Mutating a Minibinder Against a Thioredoxin Domain

The target, a thioredoxin domain from Ignisphaera aggregans: MSPIKEDPINEIDELDSILNTMAQNIIRTSYSRDKTFSNIQTKCCNTVIEGGISIRSYSEFIQLINSCRVAFVLITTTYCPYCQLFKPVFFRVAREFAGKAVFIEANADYVPEVAETFNVYSTPTTVIIIDKRPIDAILGYIPYNHFKRYVNDIVSYAECGEI

The starting binder, 66 residues long: DSYSLRLEIFKNLKALGIEYEFNPQKYRDPKSILRNIMEKEGLTYKQAFEIFTKPPEEAVEIYRSQ

Here is the predicted structure of the unmutated complex.
């Protein structure tokens, strides 16, 4: 007997089911209640950098990603209207998370090596680095509330939020 | 909420020891990330559902048993 396997139900529907279940799990467990005010821990950042930094060289980039366990790298270009819109959001969040992560702007017109290293071909793009490894990249403008929540989730995952 | 899903996928991959190619052009959203992982690892829907919807400890046990 050879049962006729149902072709996989449309992969999109199956993926949506997985993603919806993951989202429900996040909602049920998503809540911050254990905050230990250990403001700046040397284990995550070896210096406090207030706000973000616009770098002018690749060696400066390397120094900065070595200074914190978590880095957010905004790749921009000079002629970039959406960068103009997102930069204030990026730097606002950078100030709010000072000491918990480093926030770096790399303009590809001046420091193209950063964009090249991460295979980034559009701007603005935010690359997320933990322990010197890129783990994610988000293309385009990110609204403040979404970016702040994402940054908080990342730094908490890396144990750099409060503990 | 798309951003939270991206992180959850990463957490699961790290717990399982699965390396994925960092490629911003390929991984535009959580669905495309999940699709590419399933193709690379040869996971069925059932396997992926159990692996990505369960706590990391359980996911590791399921992954090892296949």
């Amino acid at each position: 007997m050879s049962p006729i396997k149902e072709d996989p139900i449309n992969e999109i529907d199956e993926l949506d089911s997985i993603l919806n279940t993951m989202a429900q799990n996040i909602i049920r467990t998503s809540y911050s209640r254990d905050k230990t005010f250990s403001n700046i821990q040397t284990k995550c950042c070896n210096t406090v950098i207030e706000g973000g930094i616009s770098i002018r060289s690749y060696s400066e980039f390397i120094q900065l990603i070595n200074s914190c366990r978590v880095a957010f790298v905004l790749i921009t270009t000079t002629y970039c209207p959406y960068c103009q819109l997102f930069k204030p959001v990026f730097f606002r969040v950078a100030r709010e998370f000072a000491g918990k992560a480093v926030f770096i702007e790399a303009n590809a017109d001046y420091v193209p090596e950063v964009a090249e290293t991460f295979n980034v071909y559009s701007t603005p793009t935010t690359v997320i680095i933990i322990d010197k490894r890129p783990i994610d990249a988000i293309l385009g403008y990110i609204p403040y509330n979404h970016f702040k929540r994402y940054v908080n989730d990342i730094v908490s995952y890396a144990e750099c939020g409060e503990i | 909420d798309s951003y939270s899903l991206r992180l959850e996928i990463f957490k699961n991959l790290k717990a399982l020891g699965i390396e994925y190619e960092f490629n911003p052009q390929k991984y535009r959203d959580p669905k495309s990330i999940l699709r590419n992982i399933m193709e690379k690892e040869g996971l069925t829907y059932k396997q992926a559902f159990e692996i990505f919807t369960k706590p990391p400890e359980e996911a590791v046990e399921i992954y090892r048993s296949q």

The target site combines a helical stretch, including L15, I18, L19 and M22, with a strand running through P134 to L139. Beside the strand lie target F118 and a helix bearing Y150, I154 and Y157. Every structure and binding outcome here comes from computation, and none from experiment.

Mutations always refer to the binder. Each mutant is built on the current lead, initially the starting binder, and compared with it.

1. L7 rests on target D153, I154 and Y157, F22 lies against target F118 and the strand, and K46 has no lasting partner. I'm tempted to drop L7F, F22Y and K46E from the panel. Would we miss a better binder? Prediction: No, drop this mutant; binding declines. Y22 hydrogen-bonds to the target F118 backbone and F7 reaches target Y150, but the pose shifts and binder L5 leaves target L19, M22 and A23. That loss may outweigh the gains.

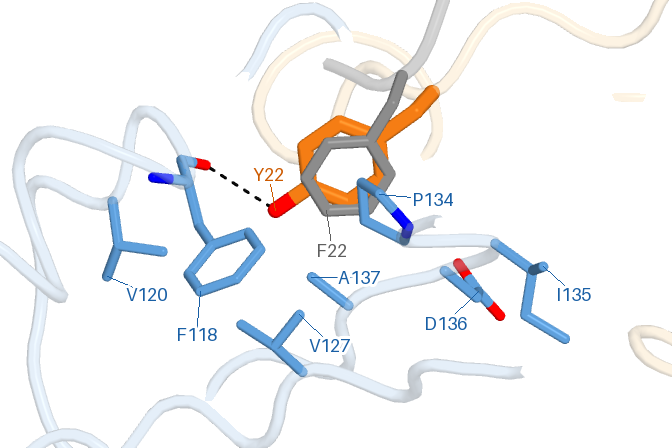
F22Y near target F118 and P134 to A137, with the old side chain gray, the new one orange and target residues blue. These views use one predicted model apiece and draw its polar contacts as dashes; the discussion ignores those that don't recur across predictions.

2. Y3 touches target I138, I142, H146 and Y150, L7 reaches target Y157, R35 meets target L15, and E19 has no regular contact. Would you expect Y3F, L7V, E19S and R35I to help engage the target? Prediction: No, they should hinder engagement. F3 and I35 keep their partners, but V7 exchanges target Y157 for Y150. Valine may be too short here.

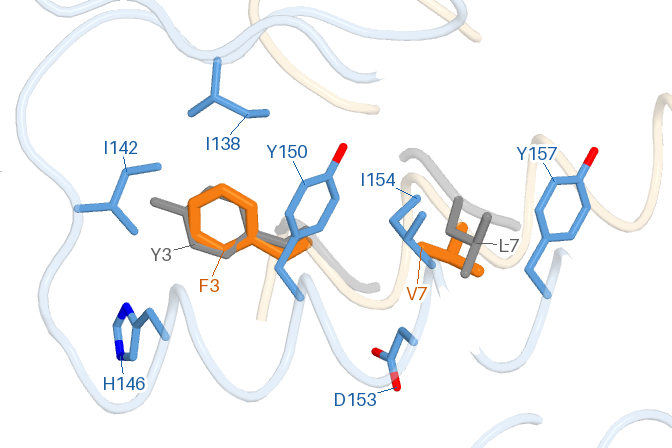
Y3F and L7V with target I138, Y150, I154 and Y157.

3. Y3 sits between the target's strand and helix, Y20 grazes target I135, and E19 is unpaired. Could you tell me whether Y3V, E19L and Y20E improve affinity? Prediction: No, affinity drops. V3 retains only target Y150, and binder R6 loses its hydrogen bond to the target A137 backbone. Despite new backbone bonds to target Y157, the missing ring probably leaves a gap.

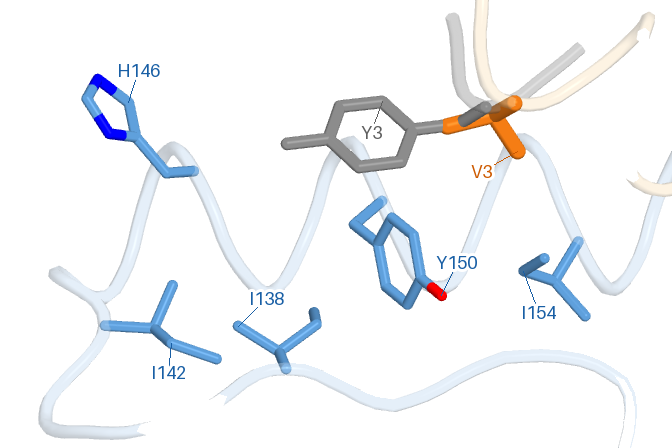
Y3V with target I138, I142, H146 and Y150.

4. I9 and F52 both lean on target M22, while E19 makes no stable contact. Is it true that I9H, E19A and F52H would leave binding unaffected? Prediction: No, binding would drop sharply. No reliable pose emerges, so we can only infer that two polar histidines make poor partners for a greasy methionine.

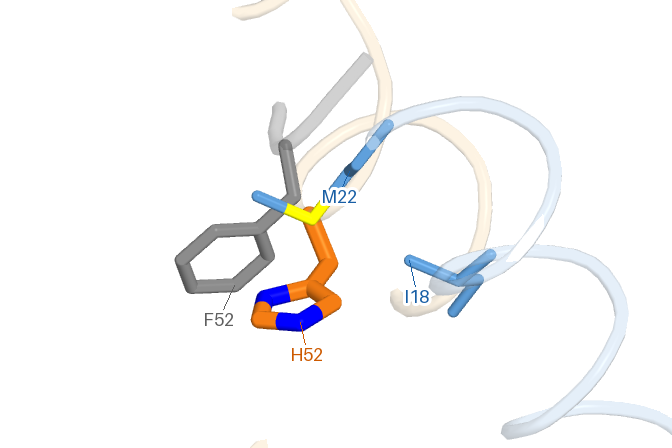
F52H, placed on the earlier pose, with target I18 and M22.

5. K14 brushes target Y157, F22 covers target F118 and the strand, Q25 meets target Y121, and F49 touches target I18 and T21. If I drop K14R, F22G, Q25D and F49H, do we miss a better binder? Prediction: No, binding declines. R14 forms a salt bridge with target D131, though it also approaches the like charge of target R69. G22 and D25 hardly reach the target, and H49 loses target T21. Removing the broadly packed ring at 22 is a likely cost.

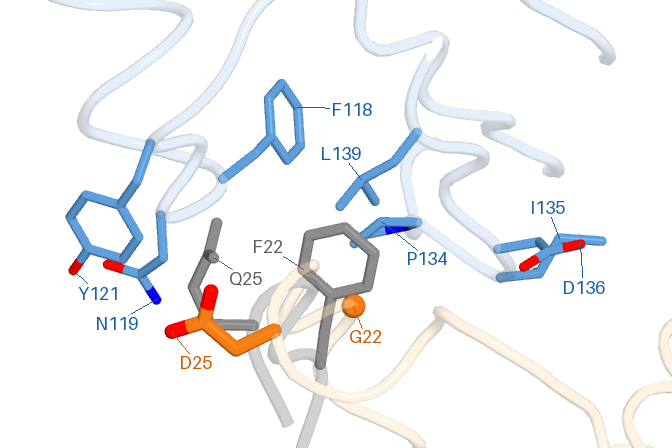
F22G and Q25D with target F118, Y121, P134 and I135.

6. L7 contacts target I154 and its neighbors. L34, Y45 and, faintly, A48 meet target I18, and Y45 hydrogen-bonds to target S17. Should L7F, L34F, Y45L and A48Y help engagement? Prediction: No, they should hinder it severely. The model finds no convincing complex. Larger rings at 34 and 48 may crowd target I18, and leucine cannot supply tyrosine's hydrogen bond.

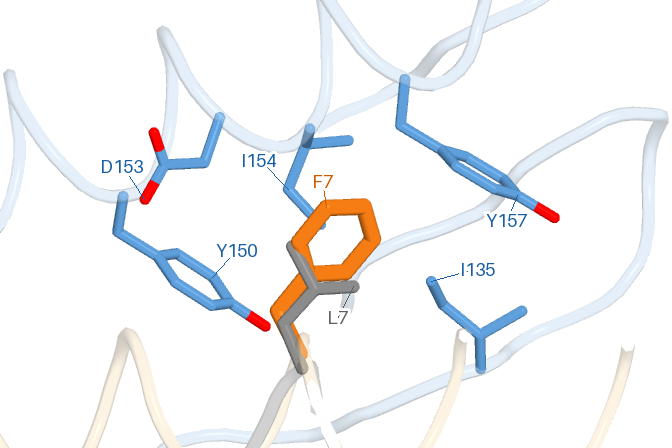
L7F with target I135, Y150, I154 and Y157.

7. E8 lies on target I26, K14 skims target Y157, and L34 nestles among target L15, I18 and L19. I'd be much obliged if you could tell me whether E8M, K14P and L34G improve affinity. Prediction: No, affinity plunges. The pose becomes uncertain. Proline and glycine both tend to destabilize helices, and G34 also removes a hydrophobic side chain, so folding and packing may suffer together.

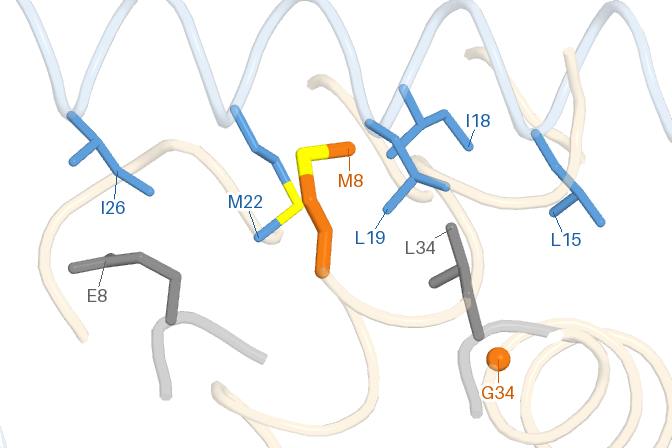
E8M and L34G, placed on the earlier pose, with target L15, I18, L19 and I26.

8. P30 grazes target L19, R35 rests on target L15, and T53 touches target T21 while its backbone bonds to target N25. Would P30G, R35K and T53K leave binding unaffected? Prediction: No, binding would drop. K35 trades target L15 for a salt bridge with target E11, and K53 keeps the old contacts. These changes offer no clear explanation, although glycine may loosen the binder's second helix.

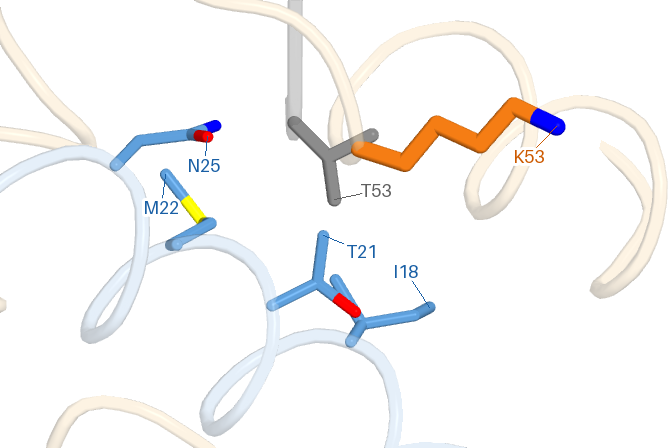
T53K with target I18, T21, M22 and N25.

9. Y3 sits against target I138, I142, H146 and Y150, and F22 against target F118 and the strand. Y27 and T44 lack lasting partners. Would dropping Y3F, F22Y, Y27N and T44S mean missing a better binder? Prediction: Yes, keep this mutant; it binds better and becomes the current lead, with all four mutations carried forward. Y22 hydrogen-bonds to the target F118 backbone, N27 bonds to the target L139 backbone, and F3 keeps its partners except target H146. The new bonds plausibly secure the binder's loop. Yet F22Y and Y3F also appear in mutants 1 and 2, respectively, so neither guarantees a gain.

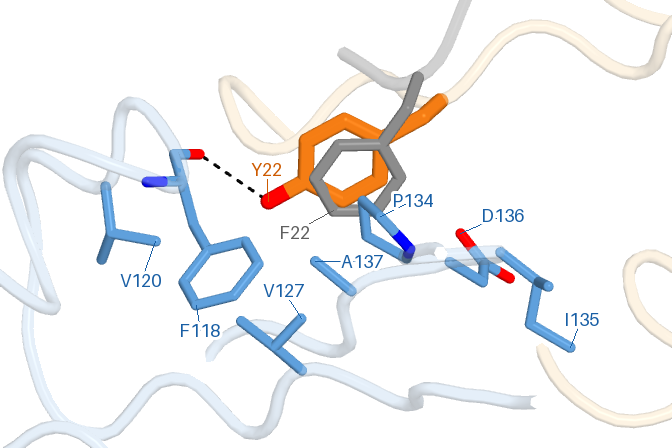
F22Y with target F118 and P134 to A137.

10. L7 now touches target Y150, D153 and I154, and F10 touches target I135 and Y157. K31 lies on target L15 and L19 and pairs with target D16. Would you expect L7F, F10Y and K31R to help engagement? Prediction: Yes, they should help, and all three pass into the current lead. F7 spans target I135, D153, I154 and Y157, Y10 keeps its partners, and R31 keeps the salt bridge. The ring at 7 may fill its space better, but L7F also appears in mutants 1 and 6, so any benefit likely depends on context.

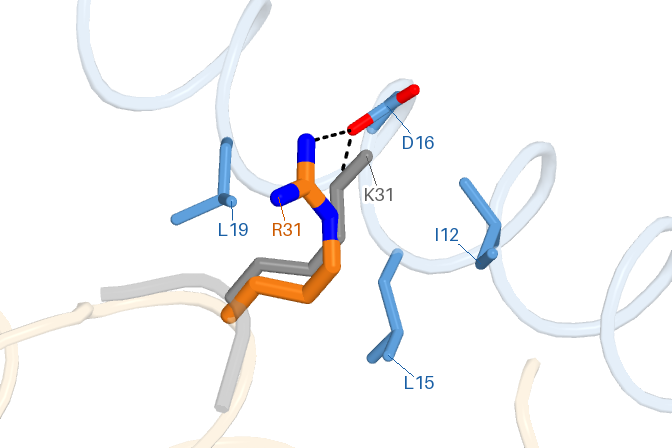
K31R with target I12, L15, D16 and L19.

11. P24 meets target N119, P30 brushes target L19, T53 touches target I18, T21 and N25, and E19 remains unpaired. Do E19Y, P24W, P30M and T53Y improve affinity? Prediction: No, affinity falls steeply. No dependable pose is found. Losing two prolines may relax the binder's shape, and the bulky replacements may not fit.

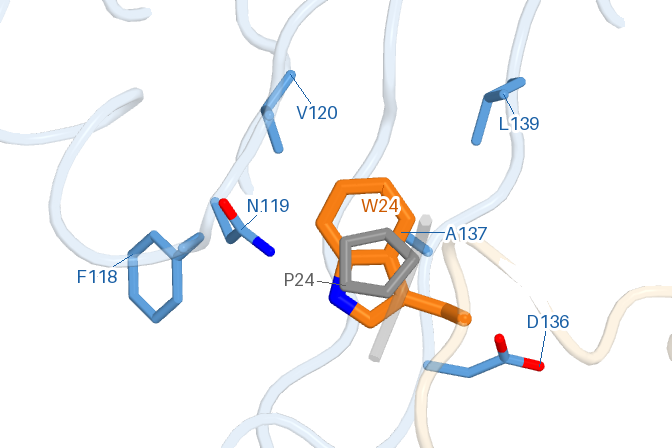
P24W, placed on the earlier pose, with target F118, N119 and A137.

12. F3 now sits among target I128, D136, I138, Y150 and I154, Y10 covers target I135 and Y157, and E19 has no regular partner. Is it true that F3K, Y10D and E19R would leave binding unaffected? Prediction: No, binding would drop drastically. The model cannot place this mutant with confidence. Charges replace two rings on largely hydrophobic surfaces, where shedding their water is probably costly.

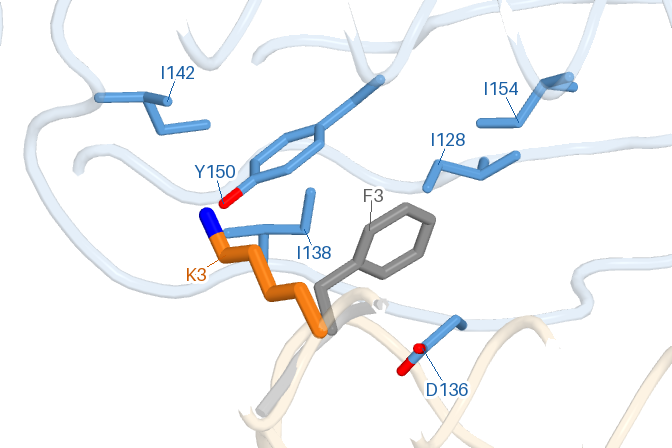
F3K, placed on the earlier pose, with target I128, I138, Y150 and I154.

13. Y22 hydrogen-bonds to target F118, and R31 pairs with target D16. R28 pairs with target D136, bonds to the target A137 backbone and rests on target L139. Suppose I drop Y22F, R28Y and R31K: do we miss a better binder? Prediction: No, binding declines. F22 packs widely but lacks the hydrogen bond, K31 keeps the salt bridge, and Y28 makes no sustained contact. The lost polar links at 22 and 28 are the likely cause.

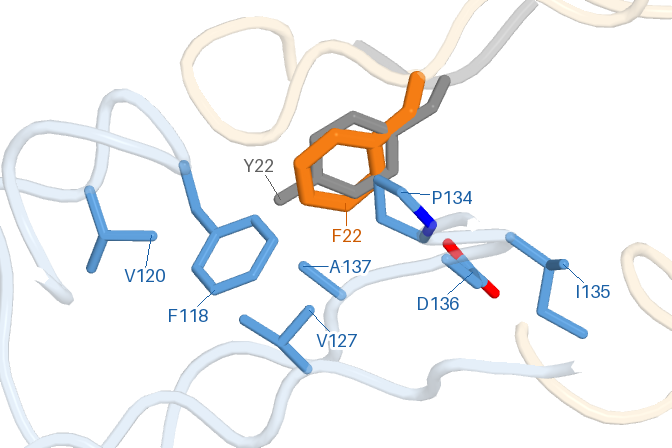
Y22F with target F118, V127 and P134 to A137.

14. F7 lies among target I135, D153, I154 and Y157. R31 and R35 both touch target L15, and R31 pairs with target D16. Would you expect F7Y, R31S and R35L to help engagement? Prediction: No, they should hinder it greatly. The binder finds no settled position. Serine cannot make the salt bridge, and the hydroxyl at 7 may be buried without a partner.

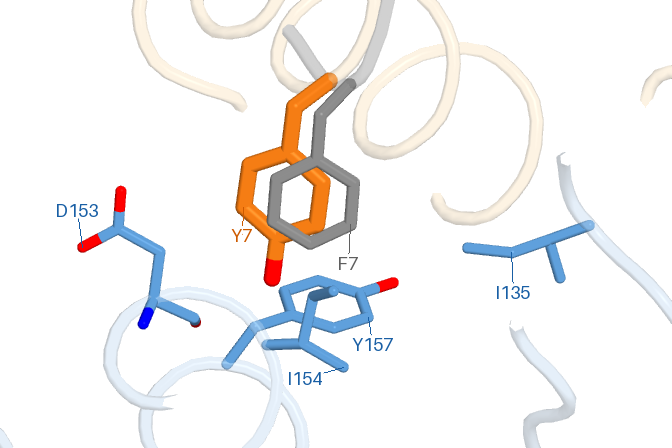
F7Y, placed on the earlier pose, with target I135, D153, I154 and Y157.

15. Q25 bonds to the target N119 backbone, R28 grips target D136 and A137, and L34 rests on target I18 and L19. Can you tell me whether Q25M, R28I and L34E improve affinity? Prediction: No, affinity drops heavily. No trustworthy pose results. Two hydrogen-bonding side chains turn greasy while a greasy one turns charged, plausibly mismatching all three sites.

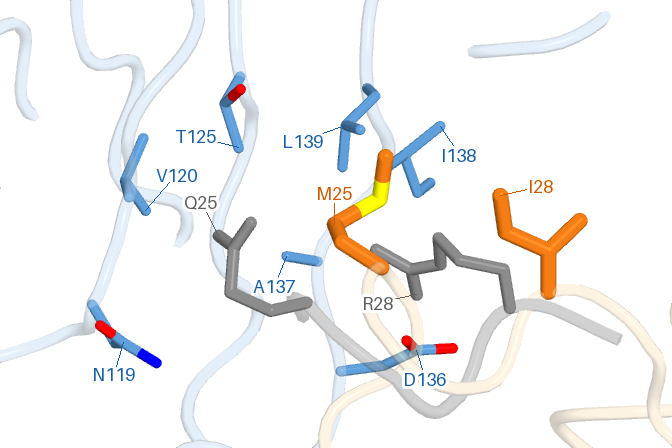
Q25M and R28I, placed on the earlier pose, with target N119, D136, A137 and L139.

16. Y10 covers target I135 and Y157, while M38 and A48 lightly touch target L15 and I18, respectively. Would Y10E, M38R and A48R leave binding unaffected? Prediction: No, binding would fall a long way. The complex is left unresolved. As in mutant 12, putting charges against hydrophobic surfaces is a likely problem.

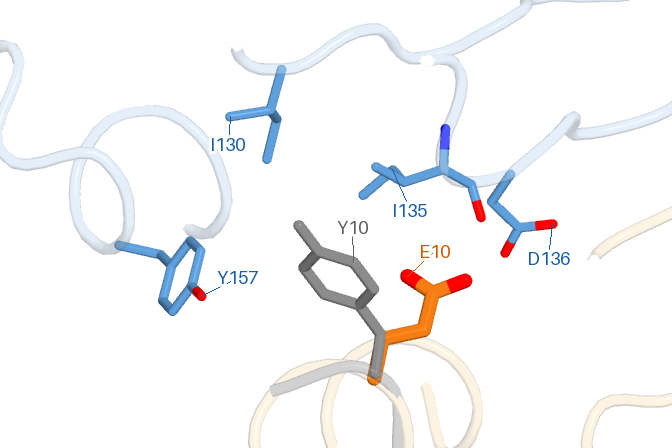
Y10E, placed on the earlier pose, with target I130, I135 and Y157.

17. R6 pairs with target D136, Y45 touches target E14 and I18 and bonds to target S17, and F52 grazes target I18 and M22. I'm tempted to drop R6E, Y45K and F52P. Would we miss a better binder? Prediction: No, drop this mutant; binding declines sharply. No credible pose forms. E6 probably repels target D136, K45 gives up a packing ring, and proline may break the binder's third helix.

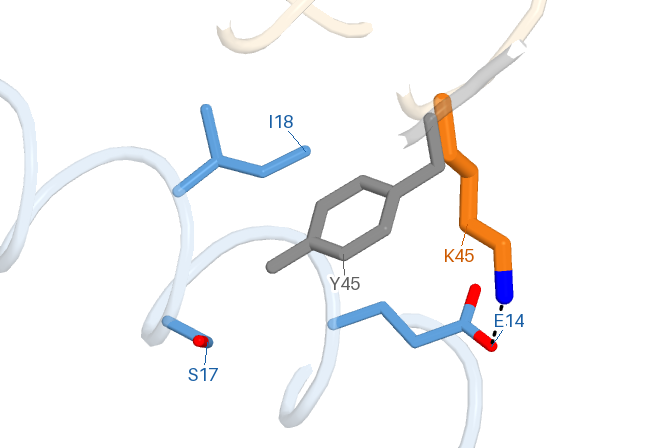
Y45K with target E14, S17 and I18.

Mutant 10 is the best overall, with a confidently modelled interface and far better predicted binding than the start. It carries Y3F, L7F, F10Y, F22Y, Y27N, K31R and T44S.

The final sequence: DSFSLRFEIYKNLKALGIEYEYNPQKNRDPRSILRNIMEKEGLSYKQAFEIFTKPPEEAVEIYRSQ

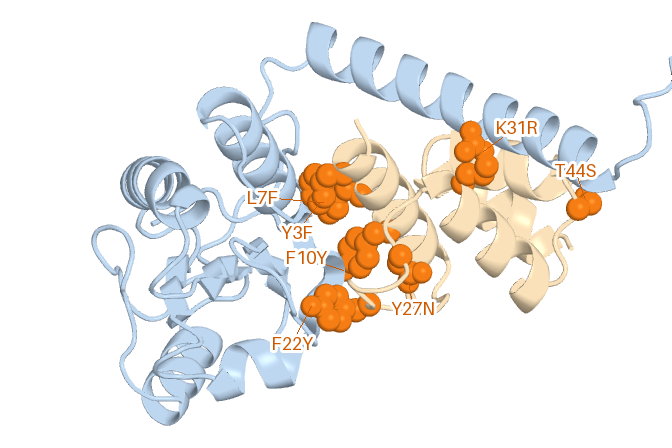
The final complex, target pale blue and binder pale orange, with side chains that differ from the start as orange spheres.

What does this target want? Because the mutations come in groups, each preference is an inference. The predictions favor rings at binder positions 3, 7 and 10, against target I138, I135, Y150, I154 and Y157. On the target's L15 to M22 stretch, they favor hydrophobic packing from binder I9, L34, Y45 and F49.

They also favor well-placed polar partners: tyrosine at 22 for the target F118 backbone, arginines at 6 and 28 for target D136, and a positive charge at 31 for target D16. They disfavor shrinking the large packing residues, putting charges or extra bulk into snug hydrophobic patches, and introducing proline or glycine into the binder's helices.